# Substitutions in a minibinder against an auxin-induced SAUR protein

The target was an auxin-induced SAUR protein from Mesangiospermae.

Target sequence: MAILRMIKKSSATRDIPKGHFAVYVGEMQKKRFMIPISFLSEPLFQDLLSQAEEEFGFDHPMGGVTIPCSEDLFIDVTSRLRK

Starting binder: QKLKKKYLRLINFMANLADVVFEGIINADDEEIDEYVEFFLKASLRIVEKRFKEEDDEEAEELKKAAKSEPYLMYEKLKERLKELQ

All structures and affinity outcomes here were predicted, with no experimental measurements behind them.

## Helix 1 and its neighbours

The first variant, R9Q/F13M/I33W/K50S, was built on the starting binder. Binder Arg9 had hydrogen-bonded to the backbone of target Glu53 and Glu54, and Phe13 had rested against target Leu49, Ala52, Glu53 and Val65. In helix 2, Ile33 had grazed target Leu4 and Ile7, and Lys50 had met target Ser50. The set was expected to reduce affinity sharply. No reliable complex emerged, so the cause remained open.

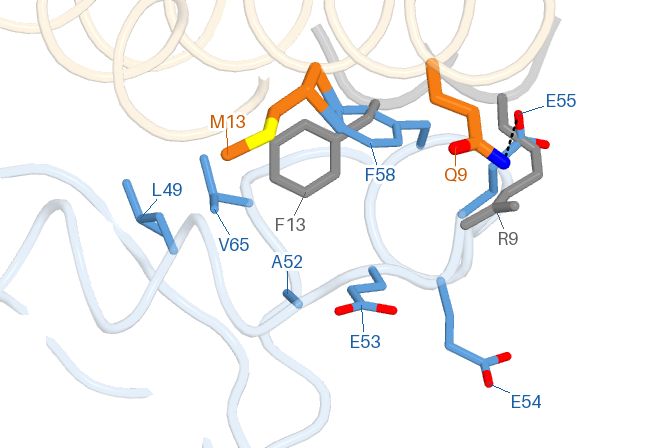
F13M and R9Q near target Leu49, Glu53 and Val65, with old side chains gray, new ones orange and target residues blue. Only one of the repeated predictions is pictured each time, with dashes for its possible hydrogen bonds; the text goes by what most predictions agree on, which may be fewer bonds.

R9N/V21Y replaced the same arginine along with binder Val21, which had sat against target Phe21, Ile37 and Leu40. Predicted affinity fell steeply, and the binder's placement became uncertain. Asparagine may have been too short to reach the target backbone, or tyrosine too large for the valine's site.

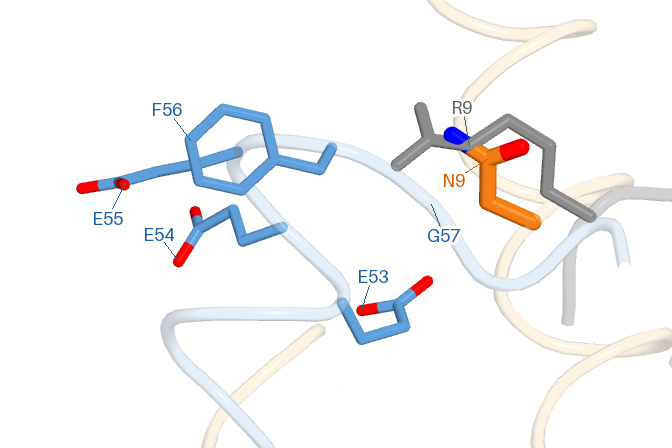
R9N beside target Glu53, Glu54 and Gly57.

In K6I/F22Y, binder Lys6 had only brushed target Glu53, while Phe22 had contacted target Met6 and Ile7. A large reduction in affinity was expected. There was no dependable pose to inspect, though a hydroxyl buried among nonpolar side chains could have been costly.

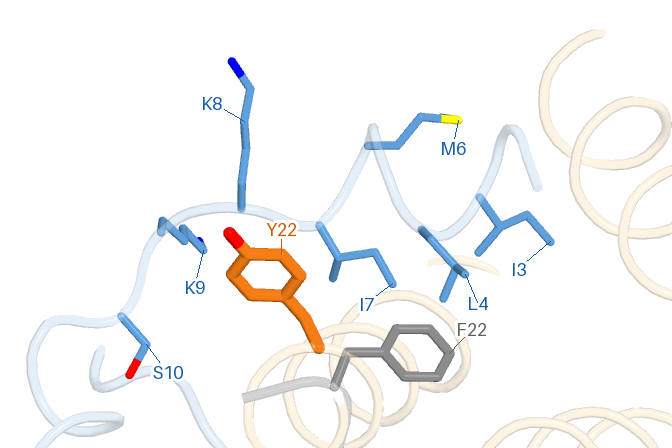
F22Y near target Met6 and Ile7.

R9F/F13W altered two binder residues that had shared target Glu53 as a partner. The pair was expected to reduce affinity greatly, and the binding geometry was unresolved. Phenylalanine could not supply arginine's side-chain hydrogen bonds, and tryptophan may have crowded its site.

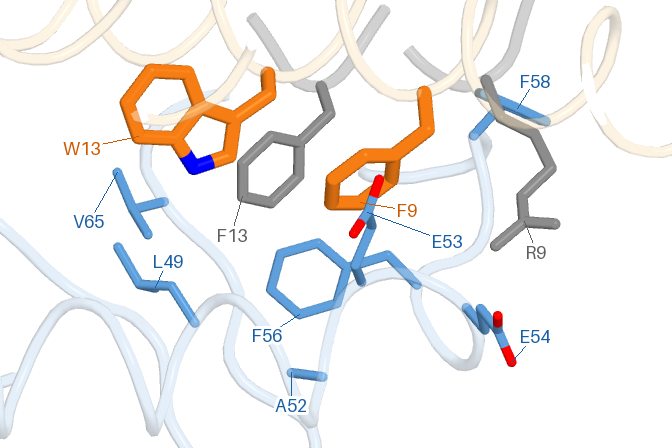
F13W and R9F beside target Leu49, Glu53 and Phe58.

F13H/K50H put histidines at the binder's contacts with the target's Leu49 patch and Ser50. Computed affinity dropped far below that of the current lead, with no trustworthy pose. A polar ring at position 13 plausibly suited that largely nonpolar patch poorly.

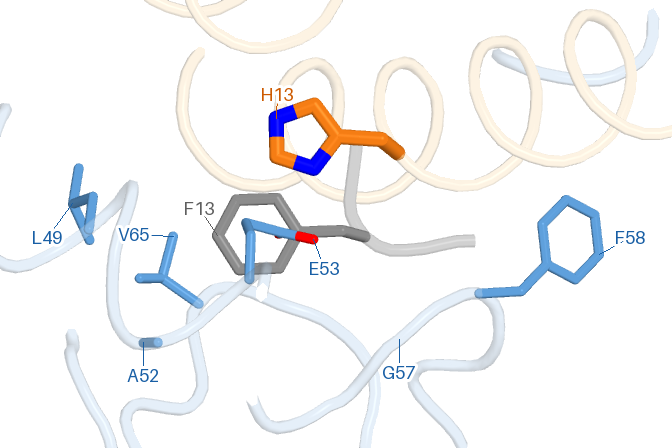
F13H among target Leu49, Ala52, Glu53 and Val65.

## Helix 2, the preceding loop and adjoining contacts

V37A/F39Y changed binder Val37, which had touched target Ile3, and Phe39, which had covered target Ile37, Ser38, Leu40 and Ser41. Affinity was expected to stay about level, and the starting binder remained the current lead. Tyr39 kept the same partners, while Ala37 lost its contact and binder Val21 parted from target Leu40. The Val37 contact therefore seemed dispensable.

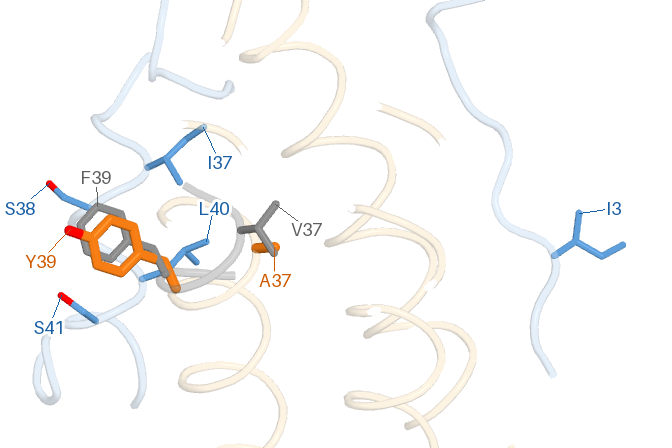
F39Y and V37A with target Ile3, Ile37, Leu40 and Ser41.

K6N/F13L/R51Y/E70D exchanged binder Phe13 together with Arg51, which had formed a salt bridge to target Glu53 and leaned on Glu54. Binder Lys6 and Glu70 had made glancing contacts with target Glu53 and Met1, respectively. The variant was expected to reduce affinity severely and could not be placed reliably. Losing either the aromatic ring or the charge pair might have been responsible.

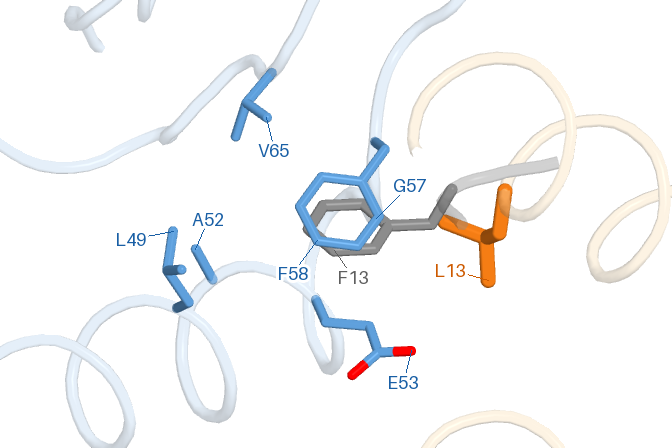
F13L near target Leu49, Ala52 and Val65.

M14A/I26K involved binder Met14, which had no lasting target contact, and loop residue Ile26, which had lain against target Ser11. A large loss of predicted affinity followed, without a credible pose. The original contacts did little to explain it, although Met14 may have supported the binder's own fold.

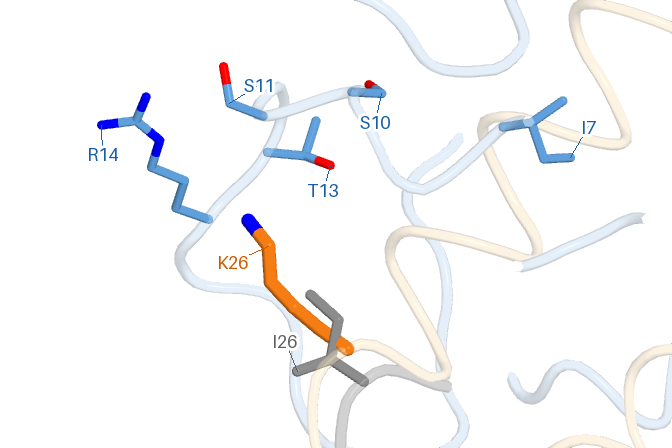
I26K near target Ser11, Thr13 and Arg14.

E23R/I33V reversed the charge of binder Glu23, a neighbour of target Thr13, and shortened Ile33 near target Leu4 and Ile7. Together they were expected to reduce affinity substantially. The complex was too uncertain to interpret, but repulsion from the target's basic N-terminal region was one possibility.

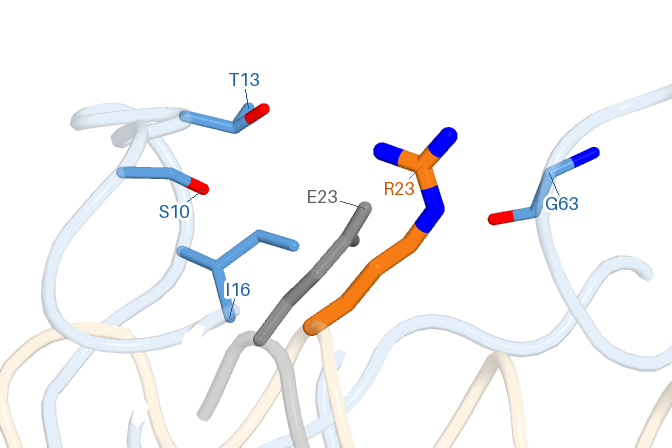
E23R beside target Ser10, Thr13 and Ile16.

Before L10H/A43V, binder Leu10 had contacted target Glu53, and Ala43 had fitted against target Leu40. Modelled affinity declined steeply, and no dependable arrangement was found. A branched valine may have needed more room than the alanine site offered, though the histidine could also have contributed.

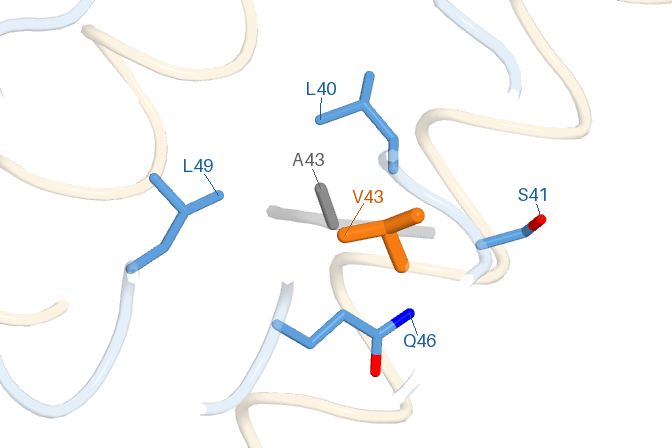
A43V facing target Leu40, Ser41, Gln46 and Leu49.

F39H/K42N replaced two binder residues a helical turn apart, both of which had touched target Ser41 without hydrogen bonding. This variant was expected to enhance affinity and became the current lead, carrying both substitutions forward. His39 and Asn42 each hydrogen-bonded to that serine, and His39 still covered target Ile37, Ser38 and Leu40. Binder Tyr36 gained a hydrogen bond to the backbone of target Gly19 as binder Gly24 lost one. The pair probably helped by giving the serine polar partners while preserving ring packing.

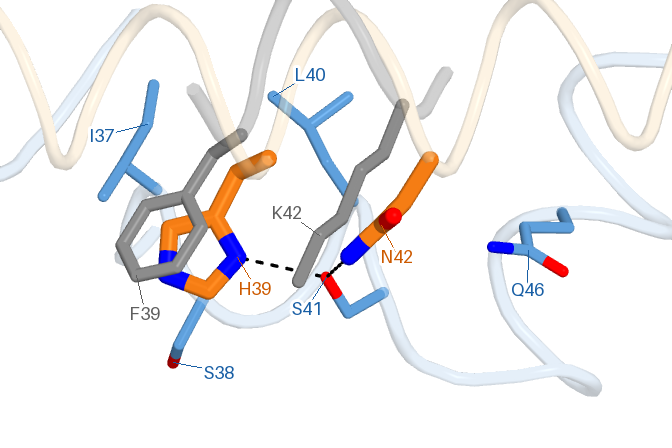
F39H and K42N beside target Ile37, Ser38, Leu40 and Ser41.

Next came V21F/H39L/R46S/R51S. Binder Val21 had contacted target Phe21 and Leu40, His39 had bonded to target Ser41, Arg46 had met target Gln46, and Arg51 had held target Ser50 and Glu53. A large reduction in affinity was expected. The binder's new Phe21 only skimmed target Ile37, Leu39 lacked the hydrogen bond, and Ser51 lost the arginine's hydrogen bonds and salt bridge. A new bond from Ser46 to target Gln46 apparently could not compensate.

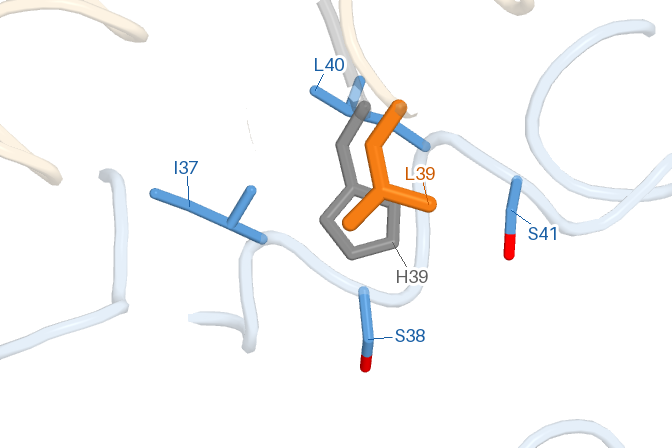
H39L against target Ile37, Ser38, Leu40 and Ser41.

## The target loop around Phe58 and His60

L8A/L85Y changed binder Leu8, which had rested on target Phe58, and Leu85, then without a steady partner. The variant was expected to reduce affinity. Ala8 scarcely reached the ring, Tyr85 gained no stable contact, and binder Arg9, Phe13 and Asn16 lost interactions with target Glu53, His60 and Gly63, respectively. Trimming the leucine may have loosened this whole loop.

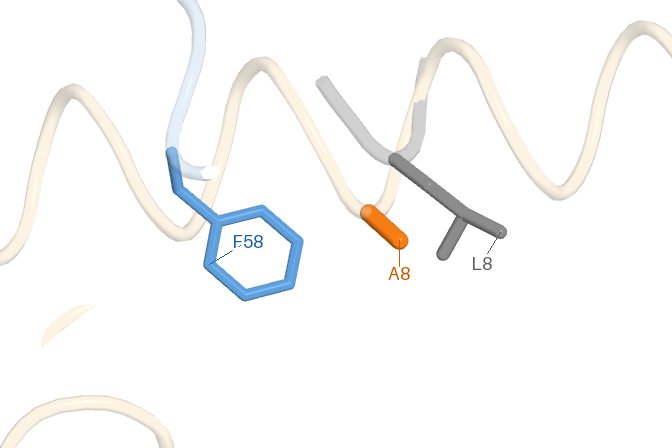
L8A beside target Phe58.

In N16T/N27D/R46Y/I47L, binder Asn16 had touched target Gly63, and Asn27 had grazed target Lys18. Arg46 had contacted target Gln46, and Ile47 target Leu49 and Glu53. Enhanced affinity was predicted, and all four substitutions entered the current lead.

Thr16 hydrogen-bonded to target His60 and sat against Gly64. Asp27 and Tyr46 kept their predecessors' partners, while Leu47 met target Leu49 and Ser50. The new loop bond may have outweighed contacts lost by binder Arg9, Phe13 and Leu17, but no substitution was tested alone.

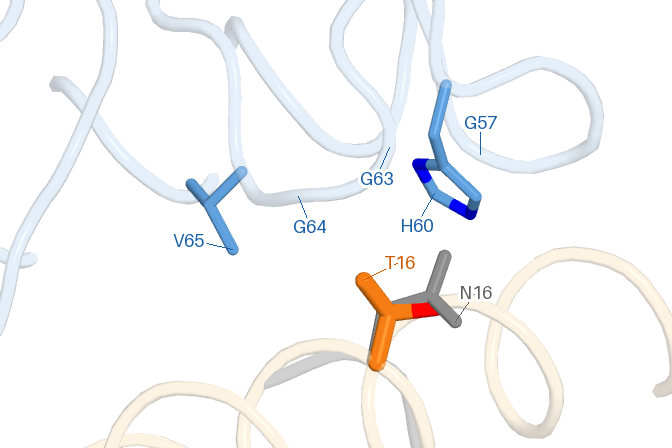
N16T near target His60, Gly63 and Gly64.

## Helix 3 and the hydrophobic face of helix 1

K50I/M74V replaced binder Lys50, which had lain against target Ser50, and Met74, which had reached target Met1 and Ile3. Predicted affinity decreased. The binder shifted, leaving Ile50 with a faint contact and Val74 with no steady one, and Tyr36 lost its bond to target Gly19. Both shorter, branched side chains may have lacked the necessary reach.

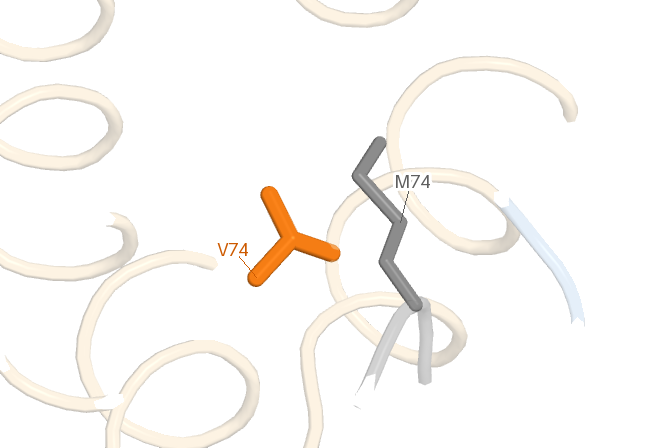
M74V with the old binder overlaid on the new pose and no target residue near enough to draw.

V20A/E62R altered binder Val20, a neighbour of target Phe21 and Gly64, and Glu62, which had no persistent contact. Affinity was expected to be essentially unchanged, so neither was kept. Ala20 made only light contacts, while binder Leu17 traded target Leu49 for Val65. Local repacking perhaps absorbed the smaller side chain.

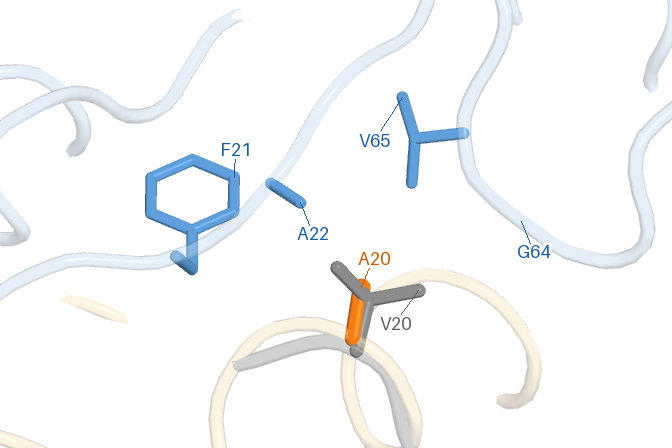
V20A near target Phe21, Ala22, Gly64 and Val65.

I26V/F40Y/M74F/K77E revisited the binder methionine beside target Met1 and Ile3. Binder Phe40 had brushed target Leu40, Lys77 had skimmed target Ile3 and Leu4, and Ile26 by then had no steady partner. The combination was expected to reduce affinity. Val26 and Tyr40 touched the target only lightly, and neither Phe74 nor Glu77 held on to it. As with M74V, losing hold of the target's N-terminus was a plausible cause.

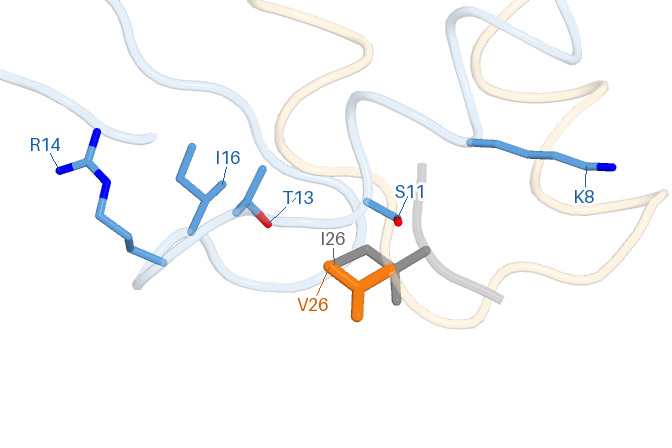
I26V near target Ser11, Thr13 and Ile16.

K5N/F13L/L17Q/Y46Q changed four contacting binder residues. Lys5 had met target Phe58, Phe13 target Ala52, Glu53, Gly57 and Val65, Leu17 target Leu40 and Leu49, and Tyr46 target Gln46. Computed affinity fell drastically, with no reliable pose. Shrinking position 13 while making position 17 polar probably weakened the hydrophobic centre.

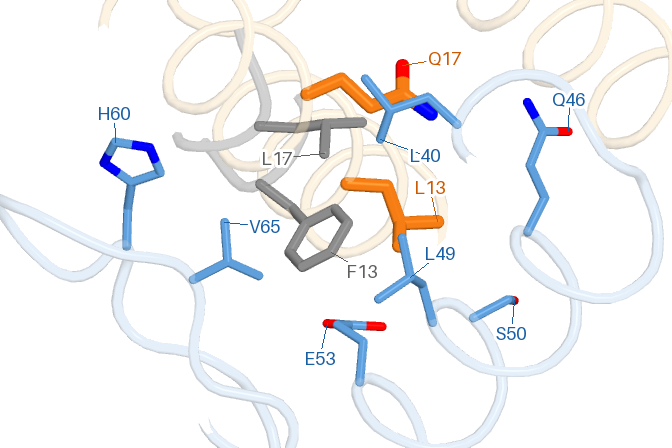
F13L and L17Q among target Leu40, Leu49, Glu53 and Val65.

F13V/L17F moved the binder's aromatic ring one turn along the helix, from the site by target Ala52 to the one by target Leu40 and Leu49. This was expected to reduce affinity greatly. Val13 contacted target Glu53 and Phe58, and Phe17 reached target Leu49, Phe58 and Val65. Binder Arg9 gained hydrogen bonds to the target backbone, but it and Leu8 both parted from target Phe58. A ring at position 17 seemed unable to stand in for one at 13.

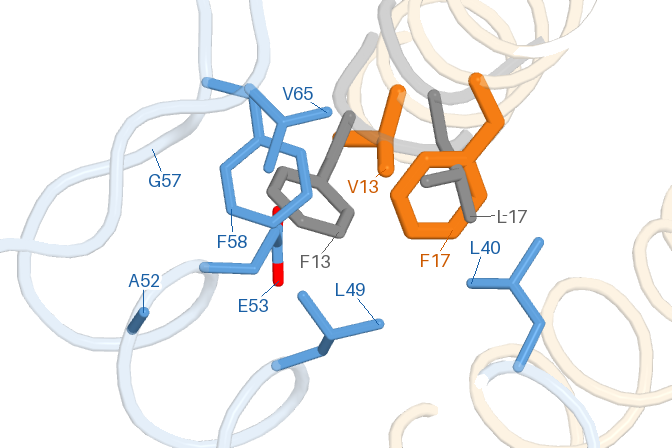
F13V and L17F with target Leu49, Glu53, Phe58 and Val65.

## The whole interface

The best design overall was N16T/N27D/F39H/K42N/R46Y/I47L, expected to enhance affinity greatly over the starting binder.

Final sequence: QKLKKKYLRLINFMATLADVVFEGIIDADDEEIDEYVEHFLNASLYLVEKRFKEEDDEEAEELKKAAKSEPYLMYEKLKERLKELQ

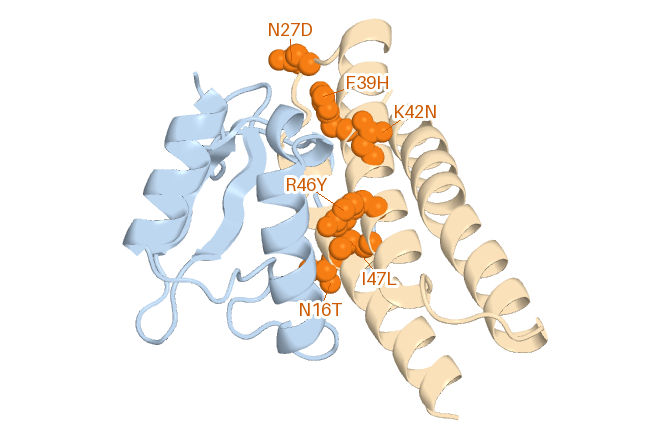
The final complex, with the target pale blue, the binder pale orange and the substituted side chains as orange spheres.

The predictions favored a hydrophobic centre with closely matched side-chain sizes: binder Phe13 against target Ala52 and Val65, and aliphatic Leu17, Val21, Ala43 and Leu47 over target Phe21, Leu40 and Leu49. At the edges, they favored nonpolar side chains with reach, namely Leu8 on target Phe58 and Met74 on target Met1 and Ile3.

Around that centre, they favored specific polar partners: His39 and Asn42 for target Ser41, Thr16 for target His60, and Arg9 and Arg51 for target Glu53. Binder positions 20 and 37 appeared to tolerate alanine.

The predictions argued against replacing binder Phe13 or either arginine, enlarging positions 21 or 43, trimming Leu8, and exchanging Met74. Because every variant combined substitutions, each of these single-position preferences remained an inference.